# Side-chain changes in a minibinder for a ribosomal subunit interface protein

The target is a ribosomal subunit interface protein from Chlorobiales.

Target sequence: MPEPFFQGISIFSREAGMTNSVTSDAVTVKVTLRHSNNHGSIEDYARNAVSGLSKFYAGALNCHVILDHQKNDHDQNKLAEITVHVPQHDFVARESAPTYEQAIENCIDVLERQLKKLKEKQRNI

Starting binder: DIRRIILLILYYYSYYRYEYYKRLYRYYRKKGDTEAAEIAFRFKIFFRGLYFMYDYELEELANQ

Modelled complex:
């Protein structure tokens, strides 16, 4: 089922984020699709979802999203691997799920925890 | 400021609902109930969107 509320919220978020270069220089996202043809809408979903990680880290984020598909798993055949590069640290999450959206969001949950933990360490001198 | 207090209530409510559906999604995913997991996933993402929106509005209000 389509989710029109999220499309409207996404437009609202884009307008709010269009104030100068505040958001554009903080996050770099590269998306690679393996064993798949054009998935433009999932690529846009991945970019939007990963950009949200900037809420949990106050510096530059360099992110690489790899999406893949495997035939061997009946229900968990969509794979996502998200690598986040920050100064002095690399974090990687790998998840499988029935959809790319779920796999991506599962990776983000893992990375969110890792970024929060890093932030707590950096508060202690 | 009443606007700030209302936004804080909505912000924490949205975060609580997001965390609730995040845990519910994990529960149904582990049980293999793909239909219930998908429903919980949709609610999780919805409330995360609200949580981000209220967080943004609170930052805008703090910058006035």
């Amino acid at each position: 089922m389509p989710e029109p509320f999220f499309q409207g919220i996404s437009i609202f978020s884009r307008e709010a984020g269009m104030t100068n270069s505040v958001t554009s220089d903080a996050v770099t996202v590269k998306v690679t699709l393996r064993h798949s043809n054009n998935h433009g809408s999932i690529e846009d979903y991945a970019r939007n979802a990963v950009s949200g990680l900037s809420k949990f880290y106050a510096g530059a984020l360099n992110c690489h999203v790899i999406l893949d598909h495997q035939k061997n798993d009946h229900d968990q055949n969509k794979l996502a691997e998200i690598t986040v590069h920050v100064p002095q640290h690399d974090f990687v999450a790998r998840e499988s799920a029935p959809t790319y959206e779920q796999a991506i969001e599962n990776c983000i949950d893992v990375l969110e925890r890792q970024l929060k933990k890093l932030k707590e360490k950096q508060r202690n001198i | 400021d009443i606007r700030r207090i209302i936004l804080l209530i909505l912000y924490y409510y949205s975060y609580y609902r997001y965390e609730y559906y995040k845990r519910l999604y994990r529960y149904y995913r582990k049980k293999g109930d793909t239909e219930a997991a998908e429903i919980a996933f949709r609610f999780k993402i919805f409330f995360r969107g609200l949580y981000f929106m209220y967080d943004y509005e609170l930052e805008e209000l703090a910058n006035q």

All structures and binding effects here are computed estimates that only experiments could confirm.

## Round 1: I45F

Binder Ile45, on helix 2, rests against target Glu105. Is it true that phenylalanine here would leave predicted binding unaffected? No, it drops sharply, and the starting design remains the reference, the best design so far.

The variant cannot be placed on the target with confidence. A rigid ring may be too bulky for the space that isoleucine fills.

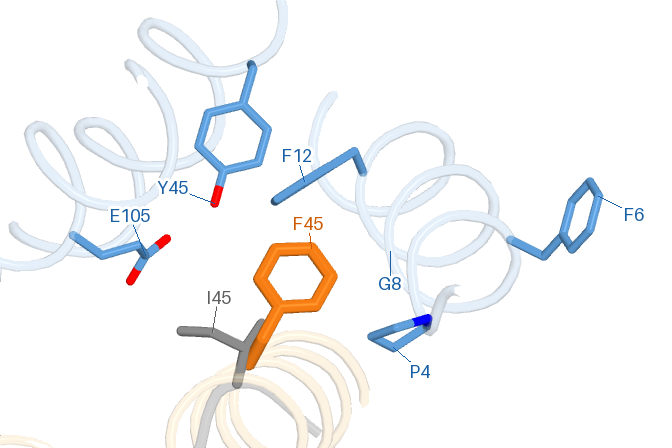
I45F, with the old side chain in gray, the new one in orange, and target residues including Phe6, Tyr45 and Glu105 in blue. In every panel, a dashed line is a polar contact in that particular model; a bond that most other predictions lack is treated as absent in the text.

## Round 2: R29Q+R42M

On binder helix 1, Arg29 forms a salt bridge with target Glu95 and a hydrogen bond to the backbone of target Ser96. Arg42, on helix 2, has no steady contact. Is the R29Q+R42M variant predicted to hold the target more tightly? Seemingly not; its grip loosens, and the pair is dropped.

No reliable pose emerges. Losing the charge and reach of Arg29 is a plausible cause, though the two changes cannot be separated.

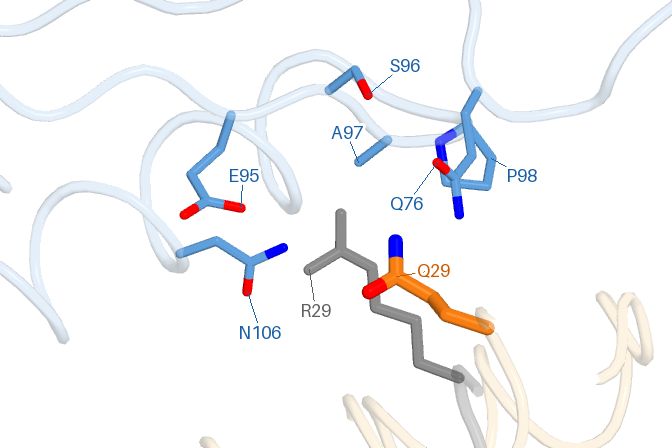
R29Q, with target residues including Gln76, Glu95 and Ser96.

## Round 3: R42H

Binder Arg42, which has no lasting partner on the target, becomes histidine. Which direction does predicted binding move? Nowhere much, so the reference stays.

His42 grazes target Phe5, the pose shifts, and binder Glu38 loses its hydrogen bond to target Gln102. These differences may be minor, or they may cancel.

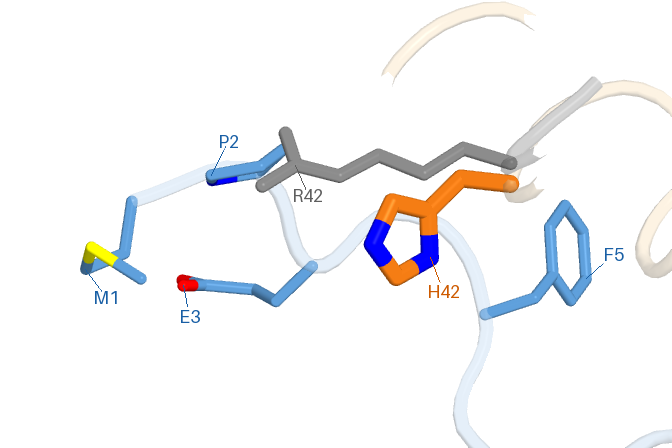
R42H, with target Met1, Pro2, Glu3 and Phe5.

## Round 4: Y18A

Binder Tyr18, on helix 1, only brushes target Asp109 and Glu112. Would trimming it to alanine leave computed binding unaffected? No, it falls steeply, and Tyr18 stays.

The variant has no dependable pose, and such light contacts do not explain so large a loss. Perhaps the ring supports the binder's own structure.

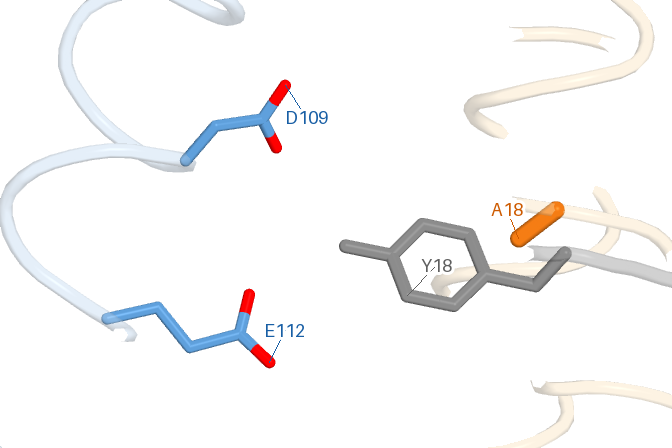
Y18A, with target Asp109 and Glu112.

## Round 5: Y18N

The same Tyr18, at the edge of target Asp109 and Glu112, now becomes asparagine. Does this variant hold on more tightly in the prediction? Seemingly not; its grip is weaker than the reference's, and it is set aside.

Its placement is again uncertain. The loss is milder than with alanine, so a mid-sized polar side chain may replace part of what tyrosine supplies.

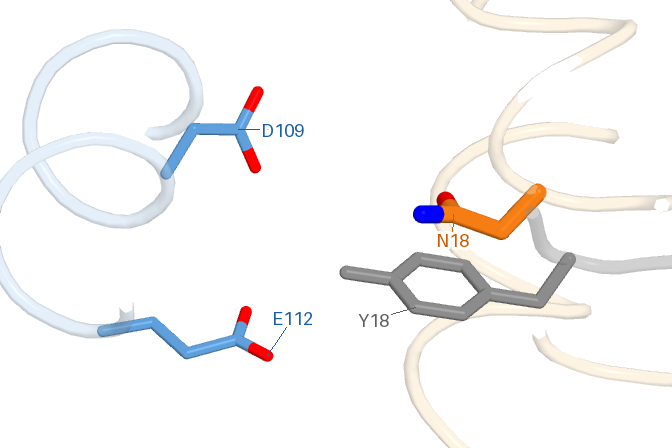
Y18N, with target Asp109 and Glu112.

## Round 6: F41Y

Binder Phe41, on helix 2, lies against Glu101, Gln102 and Glu105 of a target helix. Which way does modelled binding move with F41Y? Far downward, so phenylalanine stays.

No trustworthy pose is found. Tyrosine adds only a hydroxyl, which suggests that the ring sits where an extra polar group lacks room or a partner.

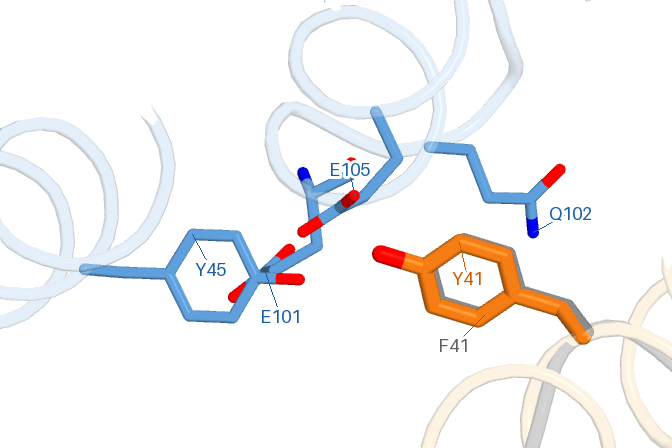
F41Y laid onto the earlier design's pose, with target Tyr45, Glu101, Gln102 and Glu105.

## Round 7: K44R

Binder Lys44, on helix 2, makes a salt bridge with target Asp109. Is it true that arginine would leave predicted binding as it is? No, binding drops, and lysine is retained.

The pose is too uncertain to show new contacts. Both residues are positive, so arginine's broader, flatter tip may be what fits poorly.

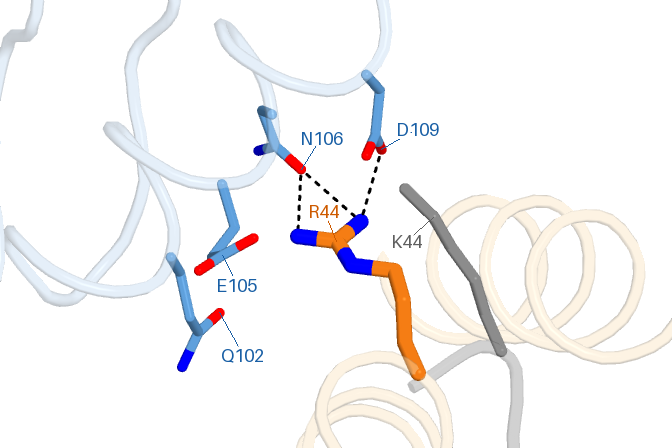
K44R, with target Gln102, Glu105, Asn106 and Asp109.

## Round 8: R26Y

Binder Arg26, on helix 1, sits near another positive charge, target Arg113. Is the R26Y variant expected to grip the target more tightly? Seemingly yes, by a wide margin, and it becomes the reference.

The pose shifts, and Tyr26 both lies against and hydrogen-bonds to target Asn106 and Asp109. The gain probably comes from a ring that covers the helix surface while offering a polar tip, perhaps helped by the removal of charge repulsion.

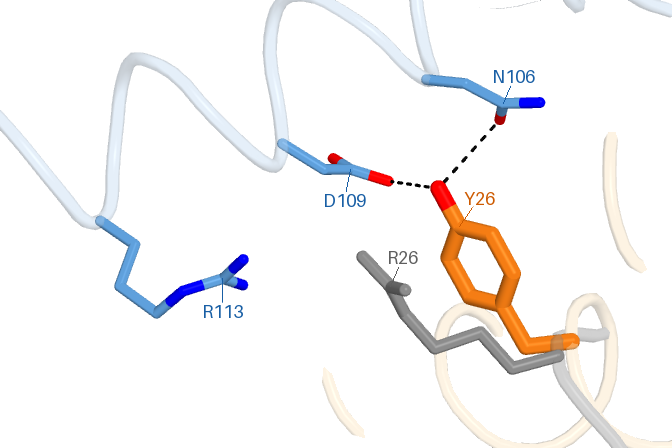
R26Y, with target Asn106, Asp109 and Arg113.

## Round 9: F41R+F46W

Binder Phe41 covers target Glu101, Gln102 and Glu105, while Phe46, also on helix 2, has no steady contact in this reference. Where does computed binding go with F41R+F46W? Steeply downward, and neither change is kept.

The variant finds no convincing pose. Damage at position 41 would agree with the F41Y result, but the larger tryptophan could also contribute.

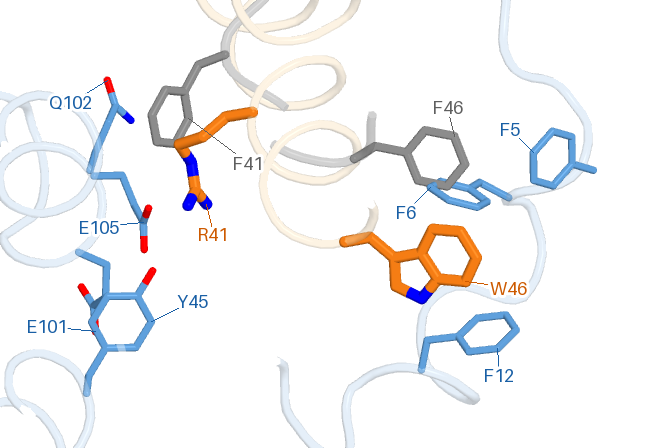
F41R+F46W, with target residues including Phe6, Glu101, Gln102 and Glu105.

## Round 10: Y25H+E38Y

On binder helix 1, Tyr25 presses against target Gln102 and Asn106 and hydrogen-bonds to both. From helix 2, Glu38 also bonds to that Gln102. Would Y25H+E38Y leave predicted binding untouched? No, it falls a long way, and the reference stands.

The new contacts cannot be modelled reliably. Histidine may fall short of tyrosine's partners, and a ring at position 38 may crowd the site. Either or both could be responsible.

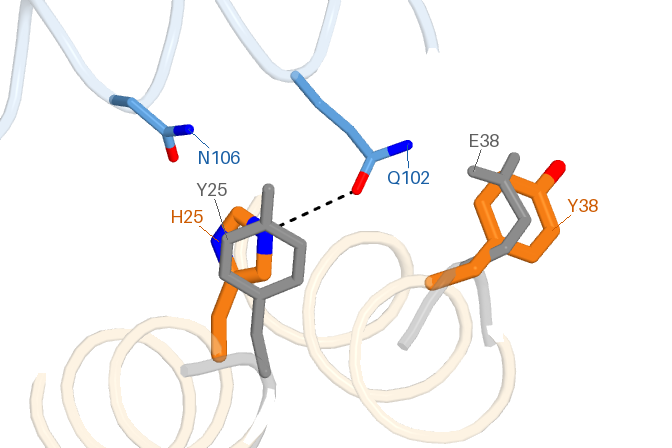
Y25H+E38Y, with target Gln102 and Asn106.

## Round 11: F52Q

Binder Phe52, on helix 2, leans on target Lys55. Does the F52Q variant have a tighter predicted hold? Seemingly not; its grip stays similar, and the change is not carried forward.

In a shifted pose, Gln52 lightly touches target Ile9 and Lys55. The aromatic ring appears dispensable here.

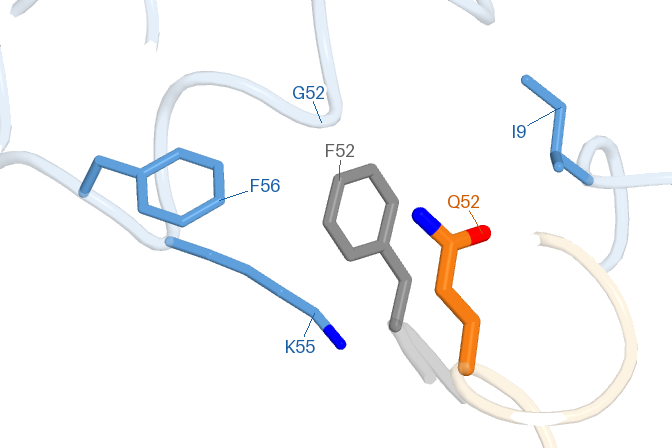
F52Q, with target Ile9, Gly52, Lys55 and Phe56.

## Round 12: Y26Q+F52Q

Binder Tyr26 engages target Asn106 and Asp109, and binder Phe52 meets target Lys55. Which direction does modelled binding take when both become glutamine? Sharply downward, so the reference is unchanged.

Neither glutamine keeps a steady contact, although the pose shifts and binder Arg29 gains a salt bridge with target Glu95. Since F52Q alone makes little difference, Y26Q is the likely cause. Being neutral and polar seems insufficient at position 26.

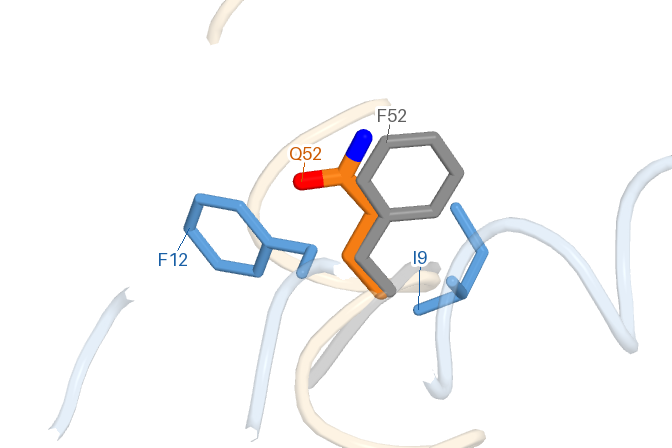
F52Q, with the old binder laid onto the new pose and target Ile9 and Phe12 shown.

## Round 13: Y26K+F52K

Lysine now replaces both binder Tyr26, the partner of target Asn106 and Asp109, and binder Phe52, the neighbor of target Lys55. Is it true that computed binding would be unaffected? No, it drops heavily, and the pair is discarded.

The pose moves, leaving Lys26 near target Arg113 and Lys52 just reaching target Glu112. Position 26 again trades its ring for a like-charge encounter, which plausibly hurts, though F52K may share the blame.

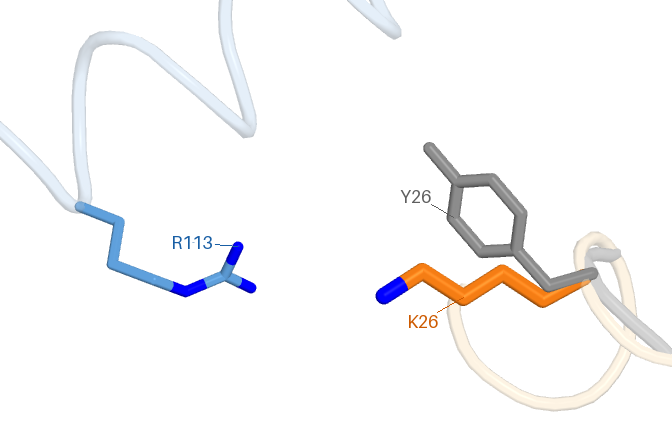
Y26K, with the old binder laid onto the new pose and target Arg113 shown.

## Round 14: Y56D

Binder Tyr56, on helix 2, makes only glancing contact with target Phe12. Is the Y56D variant predicted to hold on more tightly? Seemingly yes, and it becomes the reference.

Asp56 forms a salt bridge with target Lys55, and this charge pairing probably outweighs the faint contact it replaces. The pose also shifts: binder Lys22 settles against target Asp109, binder Phe52 meets target Phe56, and binder Glu19 approaches the like-charged target Glu112.

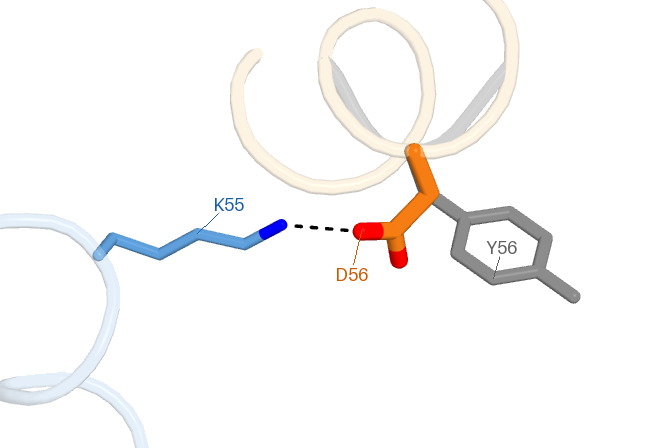
Y56D, with the old binder laid onto the new pose and target Lys55 shown.

## Round 15: Y20E+R48K

Binder Tyr20, on helix 1, has no stable contact, while Arg48, on helix 2, forms a salt bridge with target Glu105. Which way does predicted binding move with Y20E+R48K? Upward, and both changes join the reference.

Lys48 bridges target Glu105 and Glu112, while Glu20 still has no steady partner. As the pose shifts, hydrogen bonds from binder Tyr15 to target Lys116 and from binder Tyr18 to target Glu112 disappear, as does the close approach of binder Glu19 to that glutamate. Better charge matching may explain the gain, but neither change is tested alone.

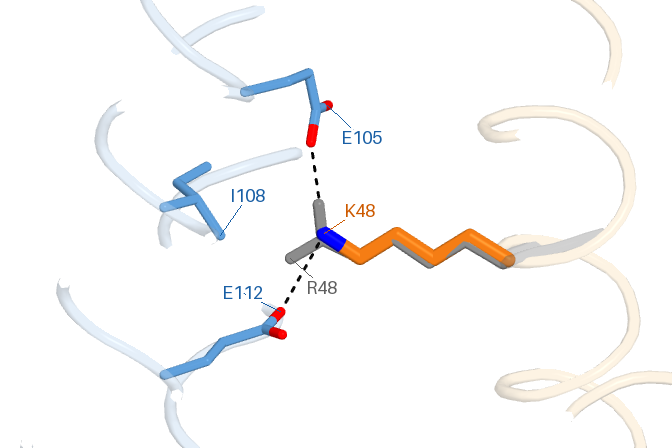
R48K, with the old binder laid onto the new pose and target Glu105, Ile108 and Glu112 shown.

## Round 16: Y12K+K44F

Binder Tyr12, on helix 1, rests on target Met1 and Pro4 and hydrogen-bonds to the backbone of target Pro2. Binder Lys44 pairs with target Asp109. Would Y12K+K44F leave modelled binding unaffected? No, it falls sharply, and the reference holds.

Neither new residue keeps a steady contact. In the shifted pose, binder Tyr26 loses its packing against target Asn106 and Asp109, and binder Arg29 loses its hydrogen bond to target Gln76. A new salt bridge from binder Lys22 to target Asp109 apparently cannot compensate. Either change could drive the loss.

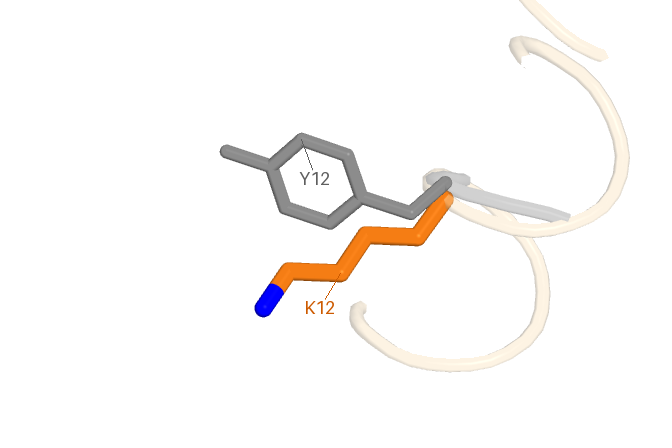
Y12K, with the old binder laid onto the new pose and no target residue close enough to draw.

## The resulting design: Y20E+R26Y+R48K+Y56D

The best design of the series is the reference from round 15. It is predicted to bind far better than the start, and its interface is modelled with confidence.

Final binder: DIRRIILLILYYYSYYRYEEYKRLYYYYRKKGDTEAAEIAFRFKIFFKGLYFMYDDELEELANQ

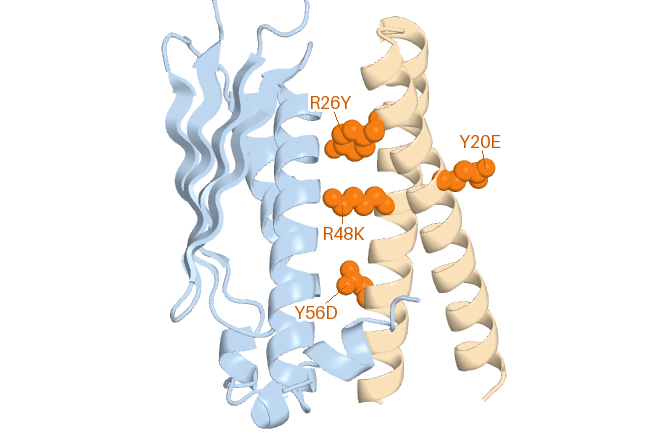
The final complex, with the target in pale blue, the binder in pale orange, and side chains that differ from the start as orange spheres.

## What this target wants from a binder

The predictions favor aromatic and hydrophobic side chains along the target helix from Glu101 to Glu112. Binder Tyr25 and Tyr26 combine packing with hydrogen bonds across target Gln102, Asn106 and Asp109, and R26Y gives the largest predicted gain. Beside them, binder Phe41 and Ile45 seem to need a close fit, since a larger residue at either position fares far worse.

They also favor complementary charges: lysines at binder positions 44 and 48 for target Asp109, Glu105 and Glu112, and aspartates at binder positions 55 and 56 for target Lys55. Around these contacts, binder Tyr11, Tyr12 and Tyr15 cover the target's N-terminal loop, while binder Arg29, Thr34 and Glu38 hydrogen-bond to target Gln76, Asp75 and Gln102, respectively. Binder positions 42 and 52 look more forgiving, accepting histidine and glutamine in turn.

The predictions argue against a positive charge at binder position 26 near target Arg113, and against shrinking binder Tyr18, however light its contacts look. Even conservative swaps call for care, as both F41Y and K44R weaken predicted binding.